The site on this redoxin domain-containing protein from Bdellovibrionota posed a problem of mixed chemistry. Acidic and basic side chains lay among hydrophobic ones, largely on loops, so a partner had to cover nonpolar surface while accommodating charges of both signs. The starting binder was a helical miniprotein of 63 residues.

Target sequence: MPRMLVILFLLGAIASCNSAPEITINKESTTPGTHLFAGDKRVELYKGSVAIGDNLNDLLEQKMGQRPIKEITVVNIVPSIDTKVCEAQTHLLGESKKLKSSIAKITISRDLPMAQSRFAREAKLENITYLSDYKTGDFGKSTGLMMKGSELLARGVIVTDAKGIIKYIQIVTNVYHLPDMDRAFNFANKLKK

Starting binder: DEFEELYKKNSDFTERDKELFRLKLAAFEFSGGDDGDPNSPYYKKKMKDYLKELLEFRKEEKQ

Here is the predicted structure of the unmutated complex.
């Protein structure tokens, strides 16, 4: 069942994302504030930290002036919503038939809010809350989620409880890979309160 | 590339405007494929939309 479910989600998500090419699902995680890869190229992350046990609401309030989490939430971290891998990841979150309806959905990037709104409308993914670190980048830098050079956020998935406490975090080791969204969704569905 | 040159020639953009534009360019260059091909319909549409959004953002920041 789990292997078949993962295969079905991958195939379904790829097909529904406008014939996006096959995208590798990353099963591993790097540590925020260290490094990752873009293909074969090593990419350093800004020195910062975020981990299980931290309150994502507090971080978002402190760095972006927002306190959006009021329920168990799955949070996508993407470099930019206007790129094909980021679009695929966002479609996987917003179109999930697996996630319980009570679980909220957030995507964080550094795109202009109007670009996020355009994407949500055009992709029909308005059931996701979009947040942006465009003003300062302080969220990405302090959490160790920002890539040096490009100044974009890395790619990952976070699950919080209703208070915003991080219970699950995966930051892909290769930014061209998708996070293991099925694993994150399973975790979120089993999370109590 | 044509959008970038046009932007530079006809713009009094601030350093913040340039930084925001640079972030979008970085996203496309970083992704490669159609994302990174200035001649692709995908790139042209996304860049056209982004330039409109950046121009609207400039108006709001000057208020």
């Amino acid at each position: 069942m789990p292997r078949m479910l993962v295969i079905l989600f991958l195939l379904g998500a790829i097909a529904s994302c406008n014939s996006a090419p096959e995208i590798t699902i990353n099963k591993e995680s790097t540590t925020p504030g260290t490094h990752l890869f873009a293909g074969d190229k090593r990419v350093e992350l800004y020195k910062g930290s975020v981990a299980i046990g931290d309150n994502l609401n507090d971080l978002l309030e402190q760095k972006m002036g927002q306190r959006p989490i009021k329920e168990i939430t799955v949070v996508n971290i993407v470099p930019s919503i206007d790129t094909k891998v980021c679009e695929a990841q966002t479609h996987l979150l917003g179109e999930s038939k697996k996630l319980k309806s009570s679980i909220a959905k957030i995507t964080i990037s550094r795109d202009l809010p109007m670009a996020q709104s355009r994407f949500a409308r055009e992709a029909k993914l308005e059931n996701i809350t979009y947040l942006s670190d465009y003003k300062t980048g302080d969220f990405g830098k302090s959490t160790g989620l920002m890539m040096k050079g490009s100044e974009l956020l890395a790619r990952g998935v976070i699950v919080t409880d209703a208070k915003g406490i991080i219970k699950y975090i995966q930051i892909v080791t290769n930014v061209y890979h998708l996070p293991d969204m099925d694993r994150a969704f399973n975790f979120a569905n089993k999370l109590k309160k | 590339d044509e959008f970038e040159e046009l932007y530079k020639k006809n713009s009094d953009f601030t350093e913040r405007d340039k930084e925001l534009f640079r972030l979008k360019l970085a996203a496309f260059e970083f992704s490669g494929g159609d994302d990174g091909d200035p001649n692709s319909p995908y790139y042209k549409k996304k860049m056209k939309d982004y330039l409109k959004e950046l121009l609207e953002f400039r108006k709001e920041e000057k208020q």

Nothing was tested at the bench: all structures and effects on binding were model predictions. Each mutant was compared with the parent, the best design up to that point, and all changes were made in the binder.

## Mutant 1

Together, p.Asp12Ser, p.Arg16Glu and p.Phe30Leu were predicted to improve binding, and this mutant became the parent. In helix 2, Leu30 traded the phenyl ring's contact with target Ala38 for packing against Val175 and Tyr176, keeping the backbone hydrogen bond to Tyr176. Glu16 only grazed target Lys135, where arginine had packed, and loop position 12 stayed off the interface. Binder Arg22 gained a hydrogen bond to the target's Ser150 backbone, while binder Asp49 lost its salt bridge to Arg118. No change could be credited alone.

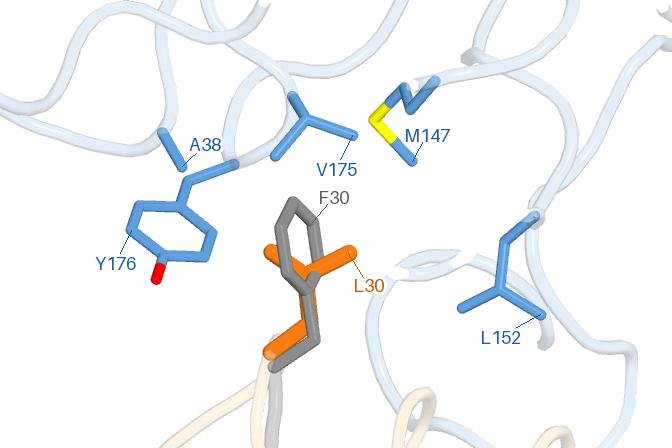
The p.Phe30Leu change near target Ala38, Val175 and Tyr176, with the old side chain gray, the new one orange and target residues blue. These views use one predicted model apiece and draw its polar contacts as dashes; the description keeps to bonds found in a majority of the models.

## Mutant 2

With p.Lys45Glu, p.Asp49Lys and p.Glu53Asp in helix 3, the modelled interface deteriorated. Glu45 gave up lysine's salt bridge to target Glu122. Lys49 paired with that glutamate instead, but brought positive charge close to target Arg118, which may have been costly. Asp53 preserved its predecessor's contacts.

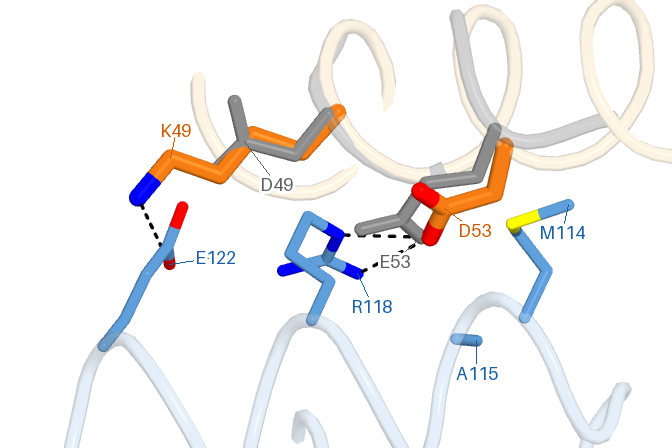
The p.Glu53Asp and p.Asp49Lys changes near target Met114, Ala115, Arg118 and Glu122, with the old binder overlaid on the new pose.

## Mutant 3

The combination of p.Leu20Ile, p.Asp49Lys and p.Glu60Ala was predicted to impair binding. Ile20 still packed against target Leu112 and Tyr134, and position 60 made no lasting contact either way. Lys49 again bridged to target Glu122 while crowding the like-charged Arg118. Elsewhere, binder Asp34 lost its salt bridge to target Lys84.

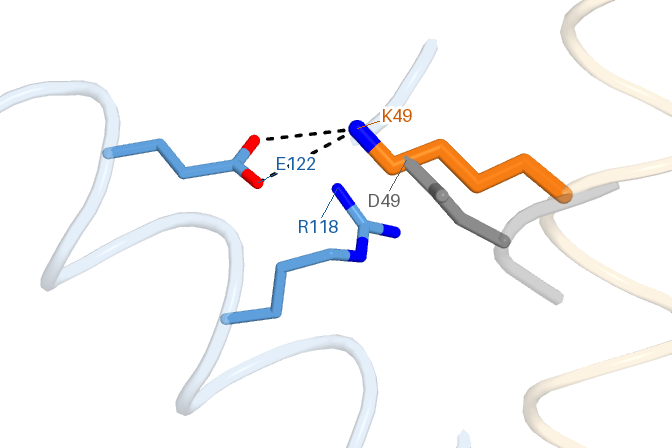
The p.Asp49Lys change beside target Arg118 and Glu122.

## Mutant 4

On its own, p.Phe21Leu improved the modelled interface and was carried forward. Neither side chain at this helix 2 position touched the target consistently, so the contacts did not explain the gain.

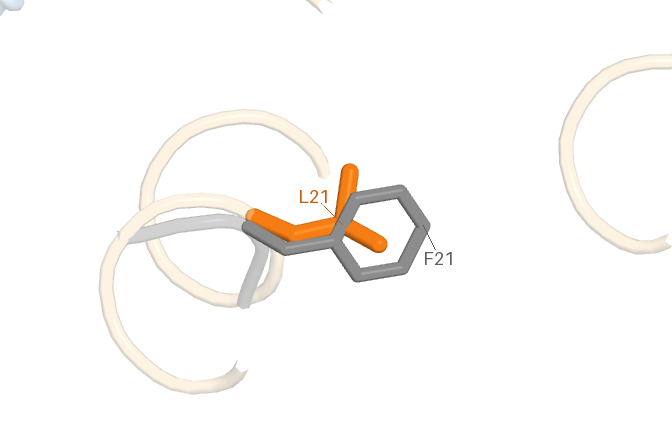
The p.Phe21Leu change, with no target residue near enough to draw.

## Mutant 5

Introducing p.Ser31Trp, p.Tyr42Thr and p.Phe57Trp was predicted to impair binding severely. Both tryptophans reached further, Trp31 adding target Lys84 and Val85, and Trp57 adding Met114. However, Tyr42 in helix 3 had packed against target Thr83, Lys84 and Glu87, hydrogen-bonding to Glu87 and the backbone of Asp82 and Lys84. The shorter threonine kept none of this, plausibly outweighing the added packing.

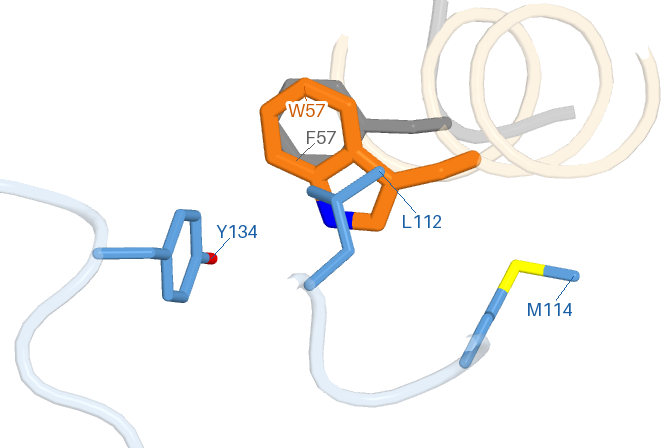
The p.Phe57Trp change among target Leu112, Met114 and Tyr134.

## Mutant 6

After p.Leu20Ala, p.Leu30Tyr and p.Tyr50Phe, the modelled interface deteriorated, and the binder shifted on the target. The small Ala20 no longer reached target Tyr134. Tyr30 lay against target Ala38 and Ser150, abandoning leucine's packing on Met147 and Val175 and its backbone bond to Tyr176, perhaps because the ring fitted poorly there. Phe50 still touched target Leu112.

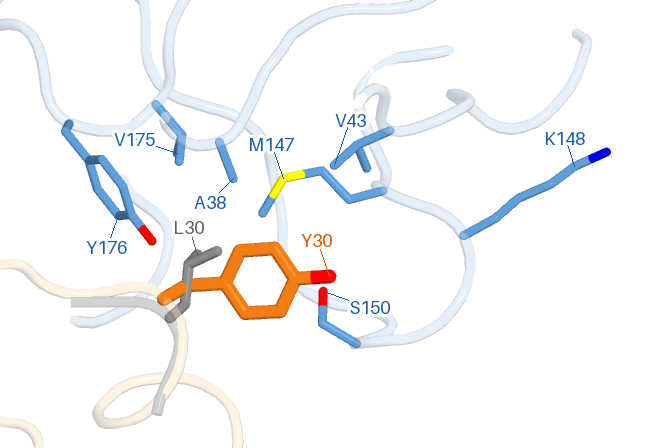
The p.Leu30Tyr change with target Ala38, Met147, Ser150, Val175 and Tyr176.

## Mutant 7

Tested alone, p.Asp49Lys was predicted to impair binding. Lysine kept the packing against target Arg118 and replaced an unfavorable approach to Glu122 with a salt bridge. Yet binder Tyr42 lost much of its hold on target Thr83, Lys84 and Glu87, suggesting that a locally attractive ion pair came at a price elsewhere.

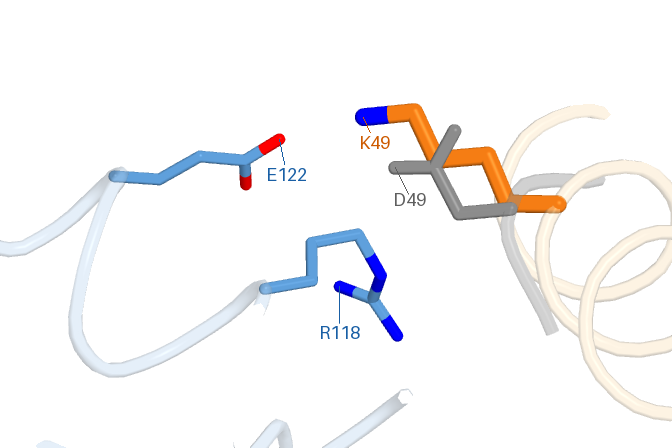
The p.Asp49Lys change with target Arg118 and Glu122.

## Mutant 8

With p.Leu20Gln, p.Arg22Leu and p.Ser31Gly, the modelled interface deteriorated sharply. Gln20 retained target Leu112 but lost Tyr134. Leu22, lacking a side-chain donor, could not replace arginine's hydrogen bond to the target's Ser150 backbone, and Gly31 no longer met target Thr83. Any of these helix 2 losses could have contributed.

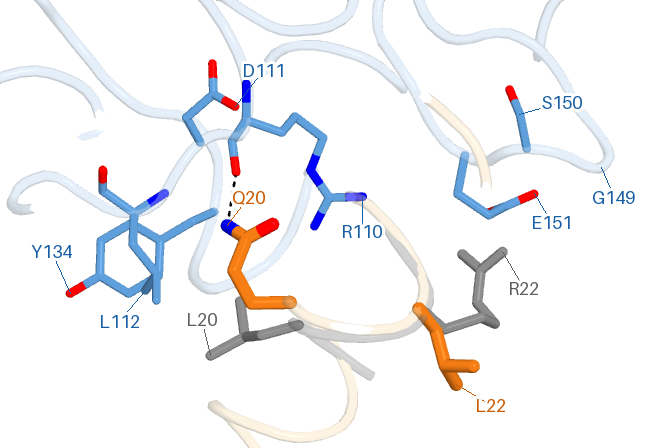
The p.Leu20Gln and p.Arg22Leu changes near target Leu112, Tyr134 and Ser150.

## Mutant 9

The single change p.Phe28Met was predicted to impair binding. The ring in helix 2 had rested on target Asp82 and Thr83, whereas methionine merely brushed Thr83. Binder Lys24 also lost its salt bridge to target Asp111. A broad, rigid face apparently suited this loop better than a flexible chain.

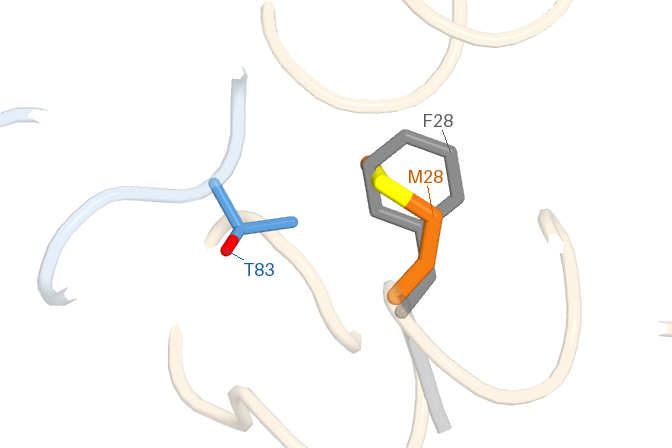
The p.Phe28Met change beside target Thr83, with the old binder overlaid on the new pose.

## Mutant 10

Combining p.Leu23Trp, p.Asp35Glu and p.Phe57Met made the modelled interface deteriorate greatly. Trp23 touched target Arg110 and Glu151 but lost leucine's hydrophobic partner, Leu152. Glu35 and Met57 kept their predecessors' contacts, while binder Phe28, Ser31 and Asp34 all lost some grip on the target's Asp82–Lys84 loop. The bulky indole may have unsettled helix 2.

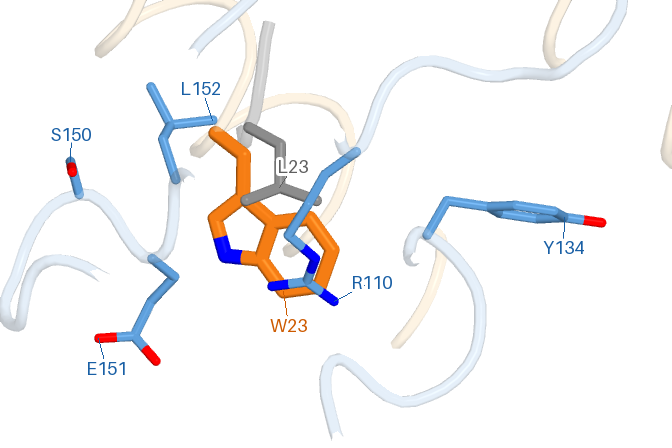
The p.Leu23Trp change near target Arg110, Glu151 and Leu152.

## Mutant 11

The changes p.Ser31Ala, p.Asp34Glu and p.Phe57Tyr were predicted to improve binding, making this the parent. Each kept the existing target partners: Ala31 packed on Thr83, Glu34 paired with Lys84, and Tyr57 lay against Leu112 and Tyr134. Alanine's preference for helices or glutamate's longer reach might have helped, but the contacts gave no explanation.

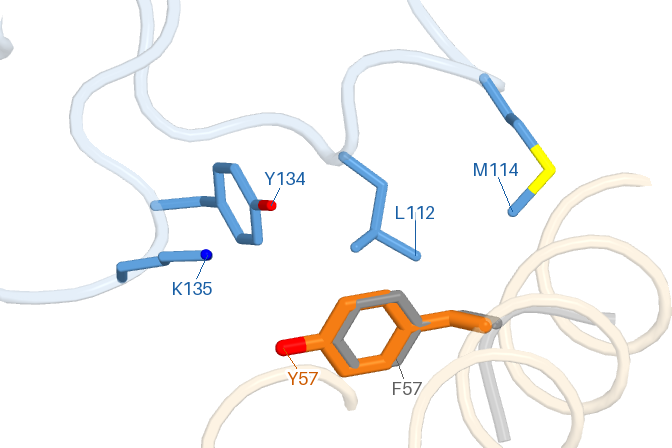
The p.Phe57Tyr change among target Leu112, Met114, Tyr134 and Lys135.

## Mutant 12

Under p.Leu23Lys, p.Glu34Arg and p.Glu53Ser, the modelled interface deteriorated markedly, with the binder displaced. Lys23 lost target Leu152 and placed its charge near Arg110. Arg34 exchanged the salt bridge to target Lys84 for packing on Tyr176, and Ser53 offered target Arg118 a hydrogen bond instead of an ion pair. Each made the binder more positive opposite a basic residue, a likely liability.

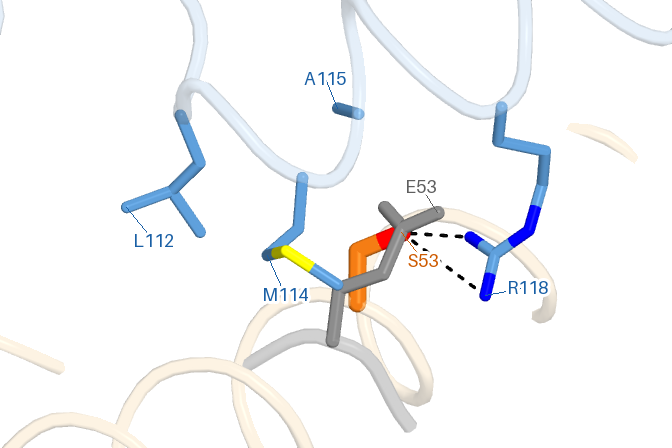
The p.Glu53Ser change near target Met114, Ala115 and Arg118.

## Mutant 13

A mutant bearing p.Glu16Asp, p.Glu34Pro and p.Glu53Asp was predicted to impair binding heavily. Position 16 remained out of steady contact, and Asp53 kept the salt bridge to target Arg118 but stopped packing against it. Pro34 touched target Tyr176 instead of pairing with Lys84, and binder Asp35 lost its hydrogen bond to that lysine's backbone. Proline may have distorted the binder's loop.

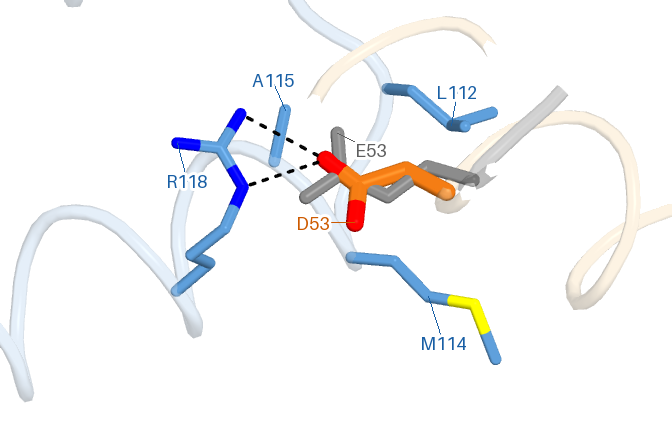
The p.Glu53Asp change near target Met114, Ala115 and Arg118.

## Mutant 14

With p.Ala26His, p.Leu30Thr and p.Leu54Thr came a steep deterioration of the modelled interface. His26 gained a hydrogen bond to the target's Ser150 backbone, but binder Arg22 lost its own. Thr30 kept the backbone bond to target Tyr176 without packing on Val175, and Thr54 scarcely reached target Leu112. The smaller, polar threonines probably left these hydrophobic surfaces poorly covered.

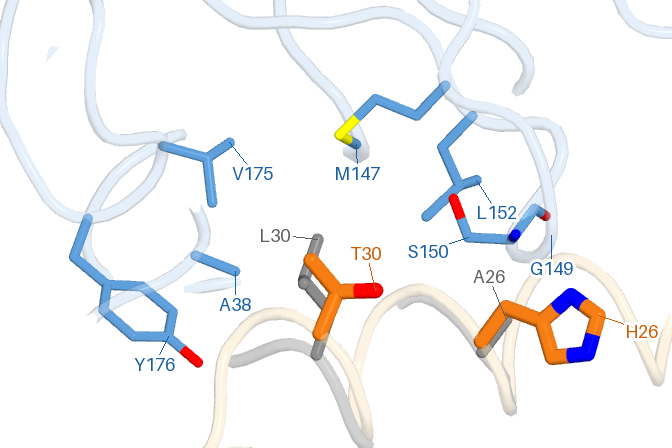
The p.Leu30Thr and p.Ala26His changes near target Ser150, Val175 and Tyr176.

## Mutant 15

Jointly, p.Leu20Lys, p.Asp35Glu and p.Asp49Ser were predicted to impair binding. Lys20 kept leucine's partners, target Leu112 and Tyr134, though it brought charge to a hydrophobic patch. Glu35 preserved aspartate's contacts. Ser49 could not form the salt bridge to target Arg118 that Asp49 had regained in this parent, and binder Tyr42 again lost contacts. The causes could not be separated.

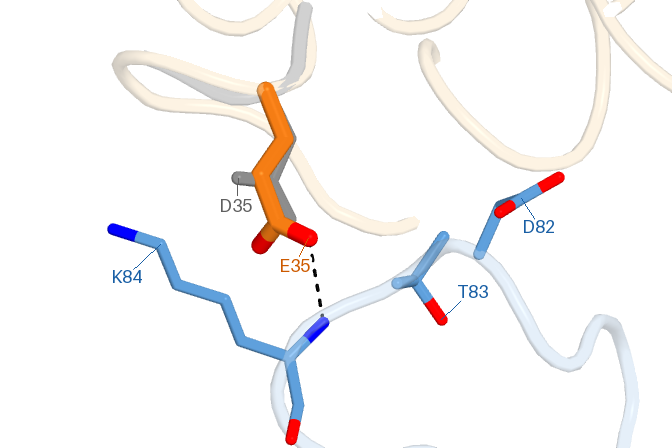
The p.Asp35Glu change beside target Asp82, Thr83 and Lys84, with the old binder overlaid on the new pose.

## The resulting binder

Mutant 11 was the best design, carrying p.Asp12Ser, p.Arg16Glu, p.Phe21Leu, p.Phe30Leu, p.Ser31Ala, p.Asp34Glu and p.Phe57Tyr. Its interface was confidently modelled and greatly improved over the start.

Final binder: DEFEELYKKNSSFTEEDKELLRLKLAAFELAGGEDGDPNSPYYKKKMKDYLKELLEYRKEEKQ

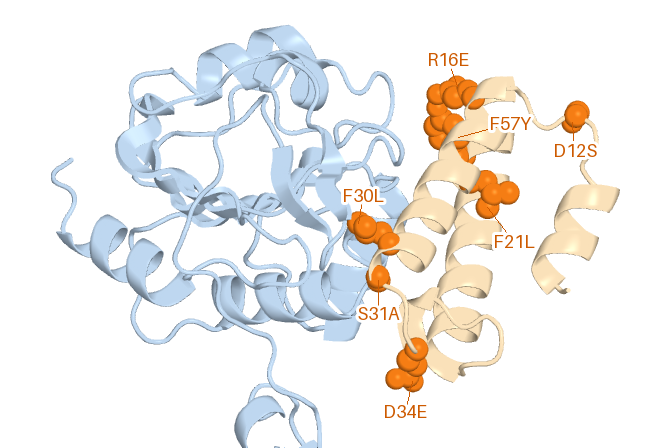
The final complex, with the target pale blue, the binder pale orange and side chains differing from the start as orange spheres.

The predictions favored hydrophobic cover for target Leu112 and Tyr134, supplied by binder Leu20, Leu54 and an aromatic ring at 57. Leucines at binder positions 23 and 30 suited target Leu152 and Val175, and Arg22 provided a donor for the target's Ser150 backbone. Along the target's Asp82–Glu87 stretch, the preferred arrangement used Phe28, a small residue at 31 and the hydrogen-bonding Tyr42.

In the favored charge pattern, binder acids at 34, 49 and 53 faced target Lys84 and Arg118. Binder lysines at 24, 45 and 46 met target Asp82, Glu87, Asp111 and Glu122, although Lys24 and Lys46 were never varied.

The clearest changes to avoid were lysine at binder position 49 and methionine at 28, each unfavorable alone. Evidence from combined changes also argued against shortening Tyr42, removing the acid at 34, or replacing the interface leucines with polar or bulky residues.